Designing a minibinder for a BON domain protein

An arginine, long and positively charged, stands among strands and hydrophobic side chains on our target, a BON domain-containing protein from Actinoplanes missouriensis. The binder is a helical protein of 63 residues. Every structure and outcome here comes from computation, and none from a laboratory experiment.

Target sequence: MRLTLASIAAAGEAITGNDAEEMISSIRAAFAAESEIEHVSVRIRTGFIAVGIFTVAAETARTNSCIRGVLERLGFANYSIRNVPLPEVVLEENSR

Starting binder: MTEEELMEELAEVMAEAIKEFAKEKLSKEERKRFVSEILNGPAINYFMPDYAKDRLIEILKED

A model of the two together, with the target as the first chain:
């Protein structure tokens, strides 16, 4: 299992309320379309959007390329990506 | 925002994301094992200060 943390620099003022909910939903939907991705966590913070992307055992370069592609399709150009190694787990196929 | 402030925010986000994933995808016993291995693993030493670890420890206390 791998966790990739993406931090997206927020332009302008803080994102709140319905705008935050819509942003979270859009990000979750875009990542949910990718078959490599097991789970996505989205948090809005002051000055950035944090996205936690959980993938089954995949090469770091391939995972990062997939995540960058999603972020760029969403229109985000200013972000950073960090990989966090996690313990291996056995996931049931129907637990998604 | 300073890099230190950013790293602290990311540590909190990381802990909450791990907790969310574990609760949604893993059984109770699998959650405890997963969280315990994270707390003893290399990722915790690099990215996760004590206050973020406390959030994961809550999972270990659940029955």
């Amino acid at each position: 299992m791998r966790l990739t943390l993406a931090s997206i620099a927020a332009a302008g003022e803080a994102i709140t309320g319905n705008d935050a909910e819509e942003m979270i939903s859009s990000i979750r939907a875009a990542f949910a379309a990718e078959s490599e991705i097991e789970h996505v966590s989205v948090r809005i913070r002051t000055g950035f959007i944090a996205v936690g992307i959980f993938t089954v055992a995949a090469e770091t370069a391939r995972t990062n390329s997939c995540i960058r592609g999603v972020l760029e399709r969403l229109g985000f150009a200013n972000y950073s990506i960090r990989n966090v190694p996690l313990p291996e787990v056995v996931l049931e196929e129907n637990s998604r | 925002m300073t890099e230190e402030e950013l790293m602290e925010e990311l540590a909190e986000v990381m802990a909450e994301a791990i907790k969310e994933f574990a609760k949604e995808k893993l059984s109770k016993e699998e959650r405890k094992r997963f969280v315990s291995e994270i707390l003893n693993g290399p990722a915790i030493n690099y990215f996760m200060p004590d206050y973020a670890k406390d959030r994961l420890i809550e999972i270990l206390k659940e029955d």

Each design makes one or more swaps in the baseline, the best binder so far. The target's residues are always marked as such; all others are the binder's.

Problem: Is F34M predicted to weaken or strengthen binding to the target?

Solution: Weaken it. Phe34, in helix 2, rests against the target's loop at Leu86, Pro87 and Val89, whereas methionine only grazes target Leu86. A broad, rigid ring probably covers this nonpolar stretch better than a thin, flexible chain. Phe34 stays.

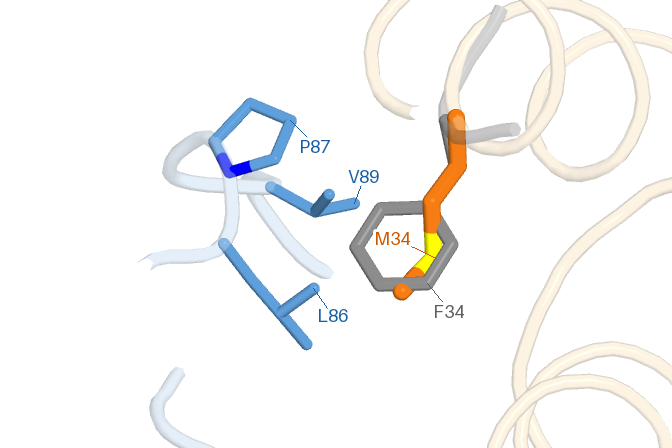
F34M beside target Leu86, Pro87 and Val89, with the old side chain gray, the new one orange and the target's residues blue. Dashes in these pictures mark polar contacts in a single prediction; a bond that most other predictions lack is treated as absent in the text.

Problem: What is E30Q likely to do to binding?

Solution: Likely enhance it. Glu30, in helix 2, hardly reaches target Val90, but glutamine hydrogen-bonds to that residue's backbone. The amide can donate a hydrogen bond, as a charged carboxylate cannot, which may explain the gain. E30Q joins the baseline.

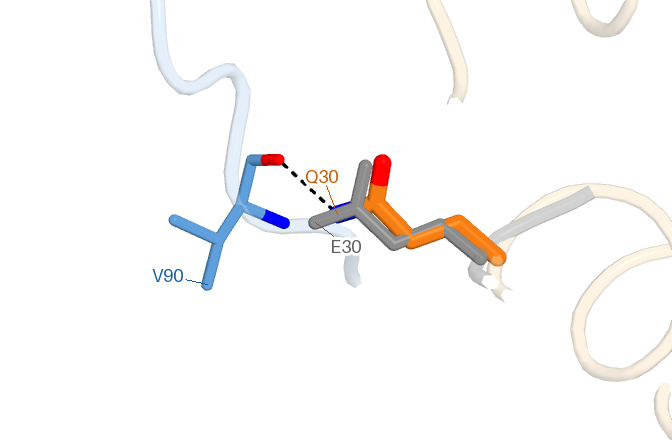
E30Q beside target Val90.

Problem: Is the E9P variant predicted to bind less well than the baseline?

Solution: Yes, less well. Glu9, in helix 1, forms a salt bridge with target Arg45 and leans on target Phe48. Proline keeps only the latter contact. Losing the charge pair probably costs something, and proline may also strain the helix. Glu9 stays.

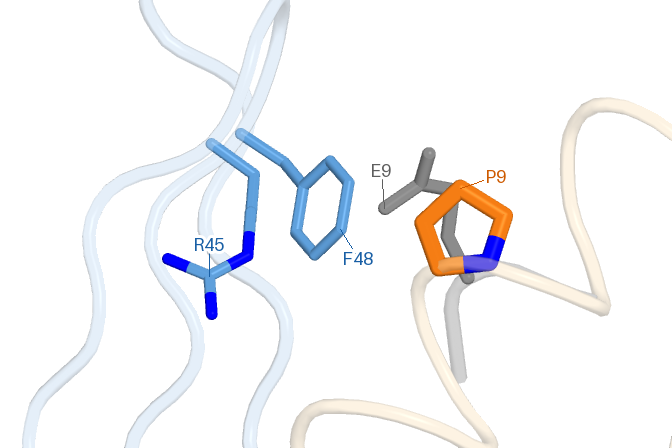
E9P beside target Arg45 and Phe48.

Problem: Are E16K, L26Y and F34L together expected to weaken or strengthen binding?

Solution: Weaken it greatly. The complex can no longer be modelled with confidence, so the new contacts are unknown. In the baseline, Glu16 in helix 1 pairs with target Arg43, loop residue Leu26 touches target Val89, and Phe34 covers the target's loop. Lysine might repel the arginine, and the other swaps might spoil the loop packing, but their effects cannot be separated. None is kept.

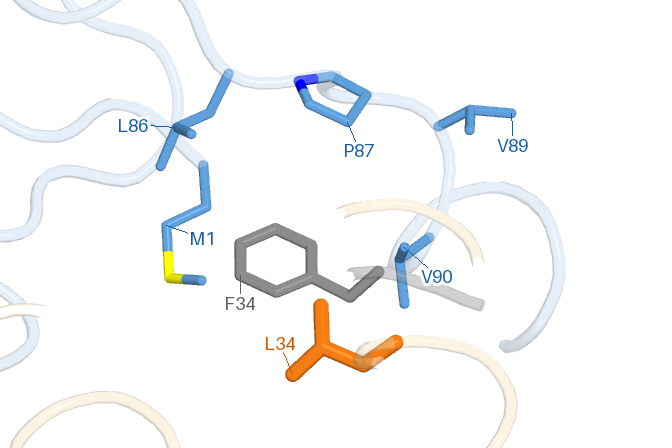
F34L with target Met1, Leu86, Pro87, Val89 and Val90.

Problem: What is L6Y likely to do to binding?

Solution: Likely enhance it. Leu6, early in helix 1, has no consistent partner in the baseline. Tyrosine lies against target Phe48 and hydrogen-bonds to target Ser7. A ring with a polar tip seems well suited to this mixed patch. L6Y is carried forward.

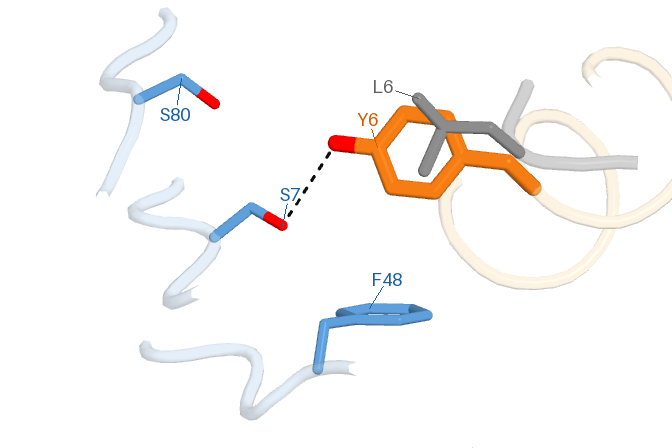
L6Y with target Ser7, Phe48 and Ser80.

Problem: Is the E9Y variant predicted to bind less well than the baseline?

Solution: Yes, less well. Tyrosine touches both target Arg45 and Phe48 but cannot make the salt bridge of Glu9. Since proline also fares worse here, the negative charge is a plausible common factor. The baseline stands.

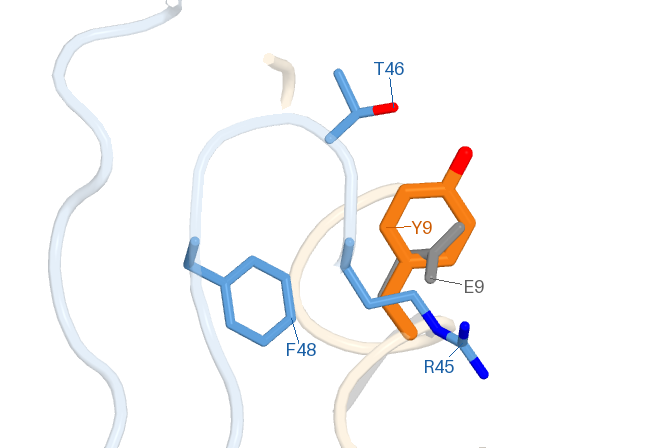
E9Y with target Arg45, Thr46 and Phe48.

Problem: Is K25L predicted to weaken or strengthen binding?

Solution: Neither; it holds about steady. Lys25, late in helix 1, hydrogen-bonds to the backbone of target Glu38. Leucine instead lies against target His39, and Glu24 loses its hydrogen bond to that histidine. The new packing may offset the lost bonds. Lys25 is retained.

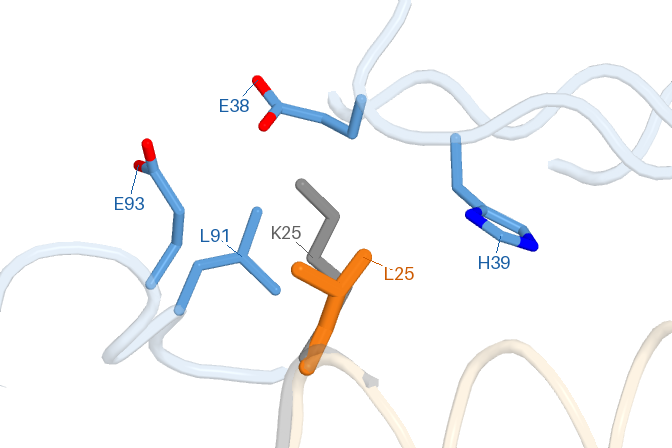
K25L with target Glu38, His39, Leu91 and Glu93.

Problem: What is F47G likely to do to binding?

Solution: Likely next to nothing. Phe47, in a loop, rests on target Arg82 and Val84. Glycine gives up that packing, but its backbone hydrogen-bonds to target Arg82, perhaps making an even trade. The baseline keeps Phe47.

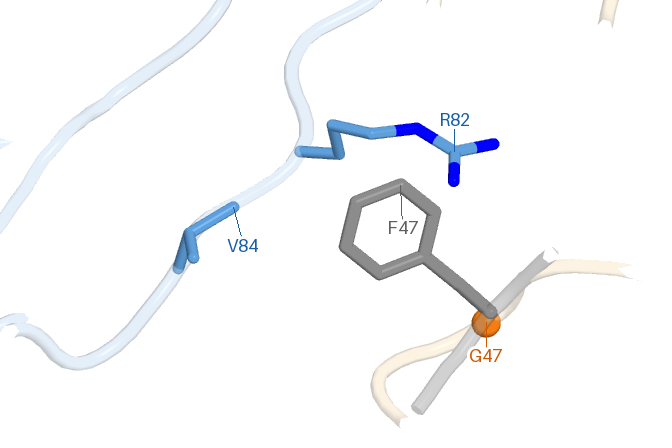
F47G beside target Arg82 and Val84.

Problem: Is the variant with E16Q, F21W and E24I predicted to bind less well than the baseline?

Solution: Yes, less well. All three sit in helix 1. Gln16 replaces salt bridges to target Arg43 and Arg45 with hydrogen bonds. Trp21 meets target Met1, His39 and Phe54, just as Phe21 does. Ile24 cannot form the hydrogen bond of Glu24 to target His39. Lys25, Leu26 and Ile38 also lose contacts, so the cost may be spread widely. The swaps are dropped.

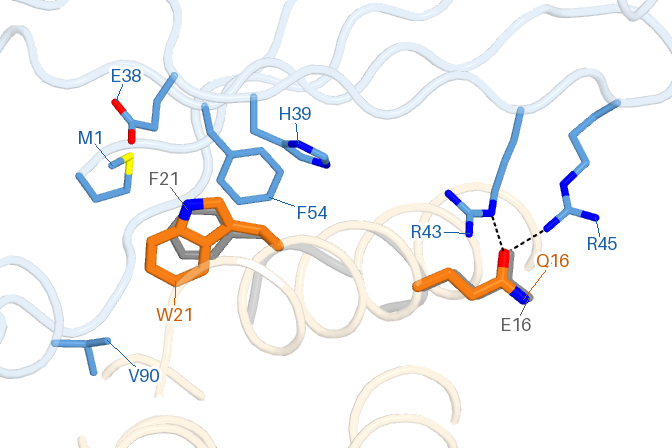
F21W and E16Q with target residues including Met1, His39, Arg43, Arg45 and Phe54.

Problem: Is E16M predicted to weaken or strengthen binding?

Solution: Neither; it stays about level. Methionine lies along target Arg43, giving up the salt bridges of Glu16 to target Arg43 and Arg45. Meanwhile Glu12, one helical turn away, pairs with target Arg45 and may compensate. Glu16 remains, though its charge appears dispensable.

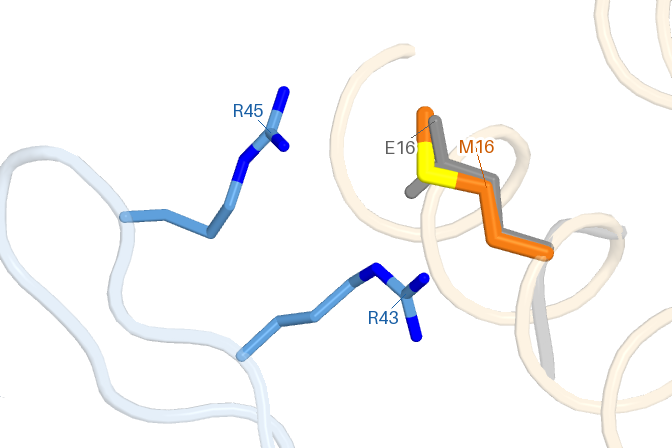
E16M beside target Arg43 and Arg45.

Problem: What are V13F, A43E and M48L together likely to do to binding?

Solution: Likely enhance it. Val13, in helix 1, touches target Arg43, Arg45 and Ala50. Phenylalanine leaves target Arg45 and spreads across the strands, meeting target Leu5, Ser41, Val42, Arg43, Ala50, Val51 and Gly52. The target's small alanine and glycine plausibly leave room for a ring. In the binder's loop, Ala43 only brushes target Val84 and Pro85, while Glu43, Met48 and Leu48 have no lasting contact. The contacts point toward Phe13, but no design isolates this swap. All three enter the baseline.

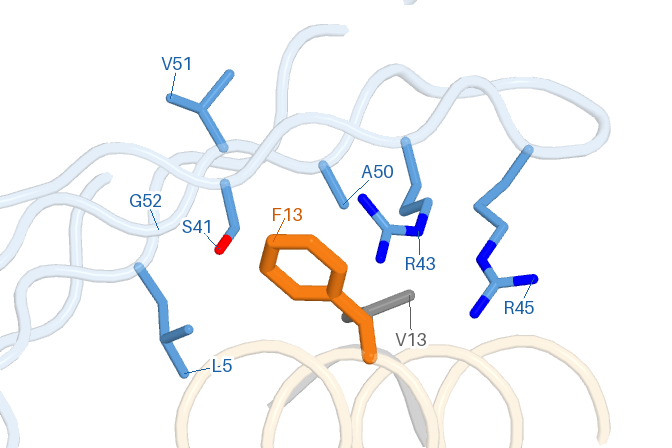
V13F with target Leu5, Ser41, Arg43, Arg45, Ala50, Val51 and Gly52.

Problem: Is the N45D variant predicted to bind less well than the baseline?

Solution: Yes, less well. Neither asparagine nor aspartate at this loop position touches the target consistently, and Phe47 even gains a contact with target Asn83. The contacts do not explain the decline. Asn45 stays.

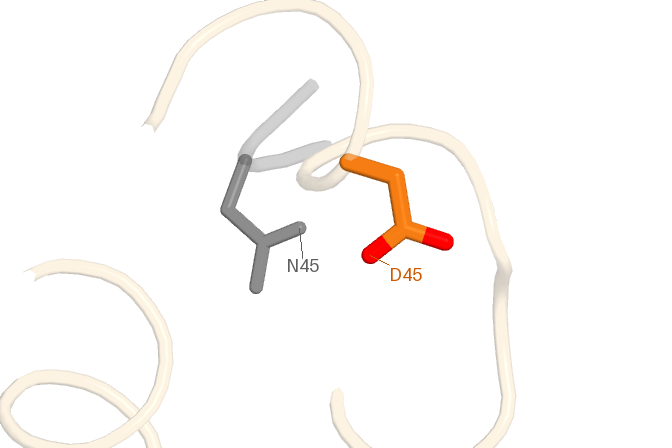
N45D, with the old binder laid onto the new pose and no target residue close enough to draw.

Problem: Are E12Q, F21N and K25N together expected to weaken or strengthen binding?

Solution: Weaken it greatly. All are in helix 1. Gln12, like Glu12, scarcely reaches target Arg45. Asn21 keeps target His39 and Phe54 but loses target Met1 and Leu91, and Asn25 lacks the hydrogen bond to the backbone of target Glu38. Gln30 also loses its bond to target Val90. A small polar residue replacing a ring among hydrophobic neighbors is a reasonable suspect, though untested alone. The baseline is unchanged.

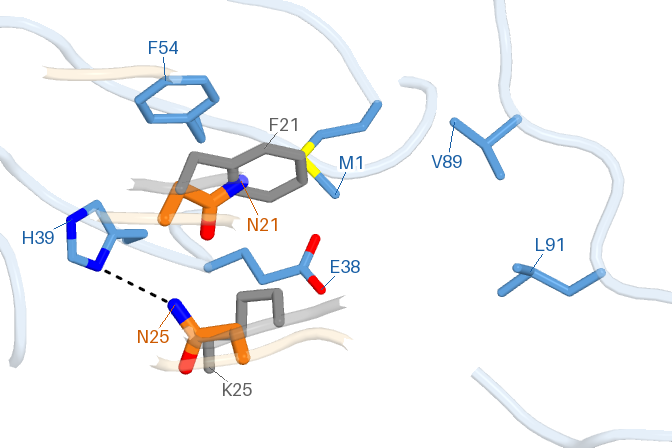
F21N and K25N with target Met1, Glu38, His39, Phe54, Val89 and Leu91.

Problem: What is R55K likely to do to binding?

Solution: Likely diminish it. Position 55, in helix 3, makes no regular contact with the target as either arginine or lysine, and both are positively charged. The interface offers no explanation. Arg55 is retained.

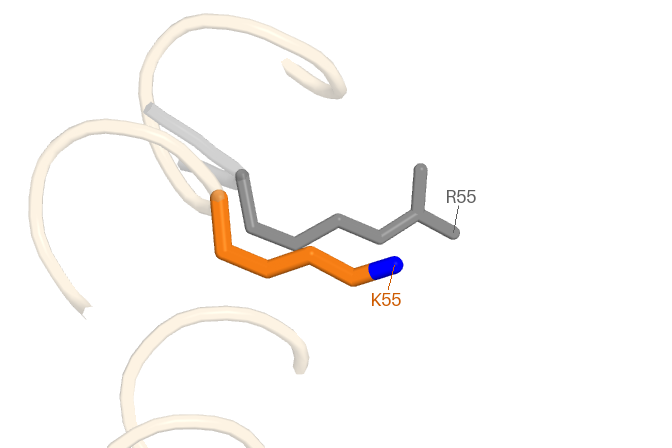
R55K, with no target residue near enough to draw.

Problem: Is the F13Y variant predicted to bind less well than the baseline?

Solution: Yes, less well. Tyrosine keeps most of the packing of Phe13 and hydrogen-bonds to the backbone of target Ser41 and Gly52. However, it loses target Val42, and the binder's Met1 leaves target Phe48. The new bonds may not repay the cost of taking a hydroxyl out of water and fitting it against the strands. Phe13 stays.

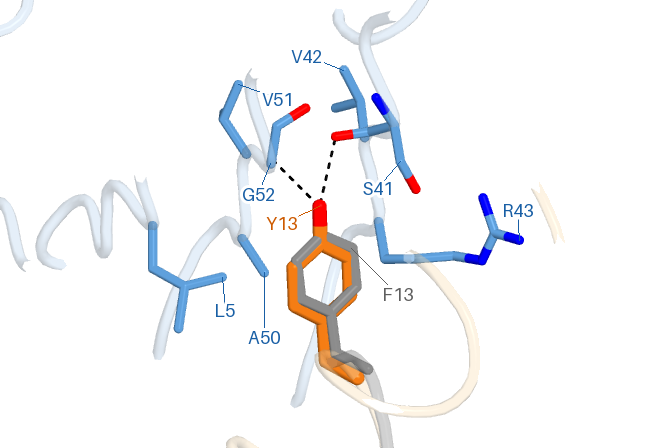
F13Y with target Leu5, Ser41, Val42, Arg43, Ala50, Val51 and Gly52.

Problem: Are E9L, E20T and K25Y together predicted to weaken or strengthen binding?

Solution: Weaken it greatly. These helix 1 swaps come with a shift in the binder's pose. Glu9, which in this baseline simply rests on target Arg45 and Phe48, gives way to a leucine touching target Arg43, Phe48 and Ala50. Glu20 hydrogen-bonds to target His39 and Ser41 and pairs with target Arg43, whereas Thr20 only nestles against target His39 and Phe54. Tyr25 bonds to target Glu38, the partner of Lys25, and touches target Val56. Tyr6 loses target Ser7 and Phe48. Removing the Glu20 network may let the helix slip, but the blame cannot be assigned to one swap. None is kept.

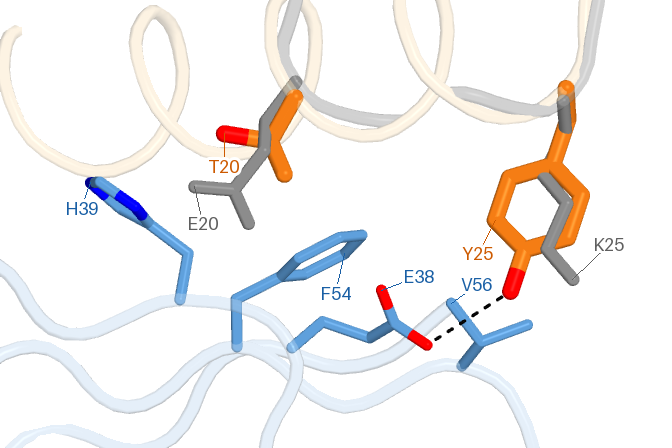
E20T and K25Y with target Glu38, His39, Phe54 and Val56, the old binder laid onto the new pose.

The best design overall carries L6Y, V13F, E30Q, A43E and M48L. It is predicted to bind far better than the starting binder, and its interface is modelled with confidence.

Final binder: MTEEEYMEELAEFMAEAIKEFAKEKLSKEQRKRFVSEILNGPEINYFLPDYAKDRLIEILKED

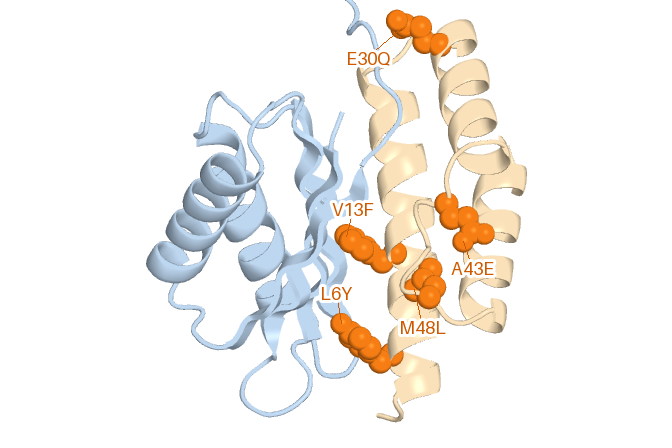
The final complex, with the target pale blue, the binder pale orange and the side chains that differ from the start as orange spheres.

For this target, the predictions favor aromatic rings at several points: Tyr6 by target Ser7 and Phe48, Phe13 over the strands near target Ala50 and Gly52, and Phe34 on the loop around target Pro87. Among polar residues, they favor Gln30 for the backbone of target Val90 and Glu9 near target Arg45, although that salt bridge is absent from the final model. Phe21 by target Phe54, and Glu20 among target His39, Ser41 and Arg43, also look worth keeping, but are changed only alongside other swaps.

Positions 16, 25 and 47 each tolerate a very different residue in the models. The predictions weigh against proline or tyrosine at 9, tyrosine at 13 and methionine at 34, and, for reasons the contacts leave open, against aspartate at 45 and lysine at 55.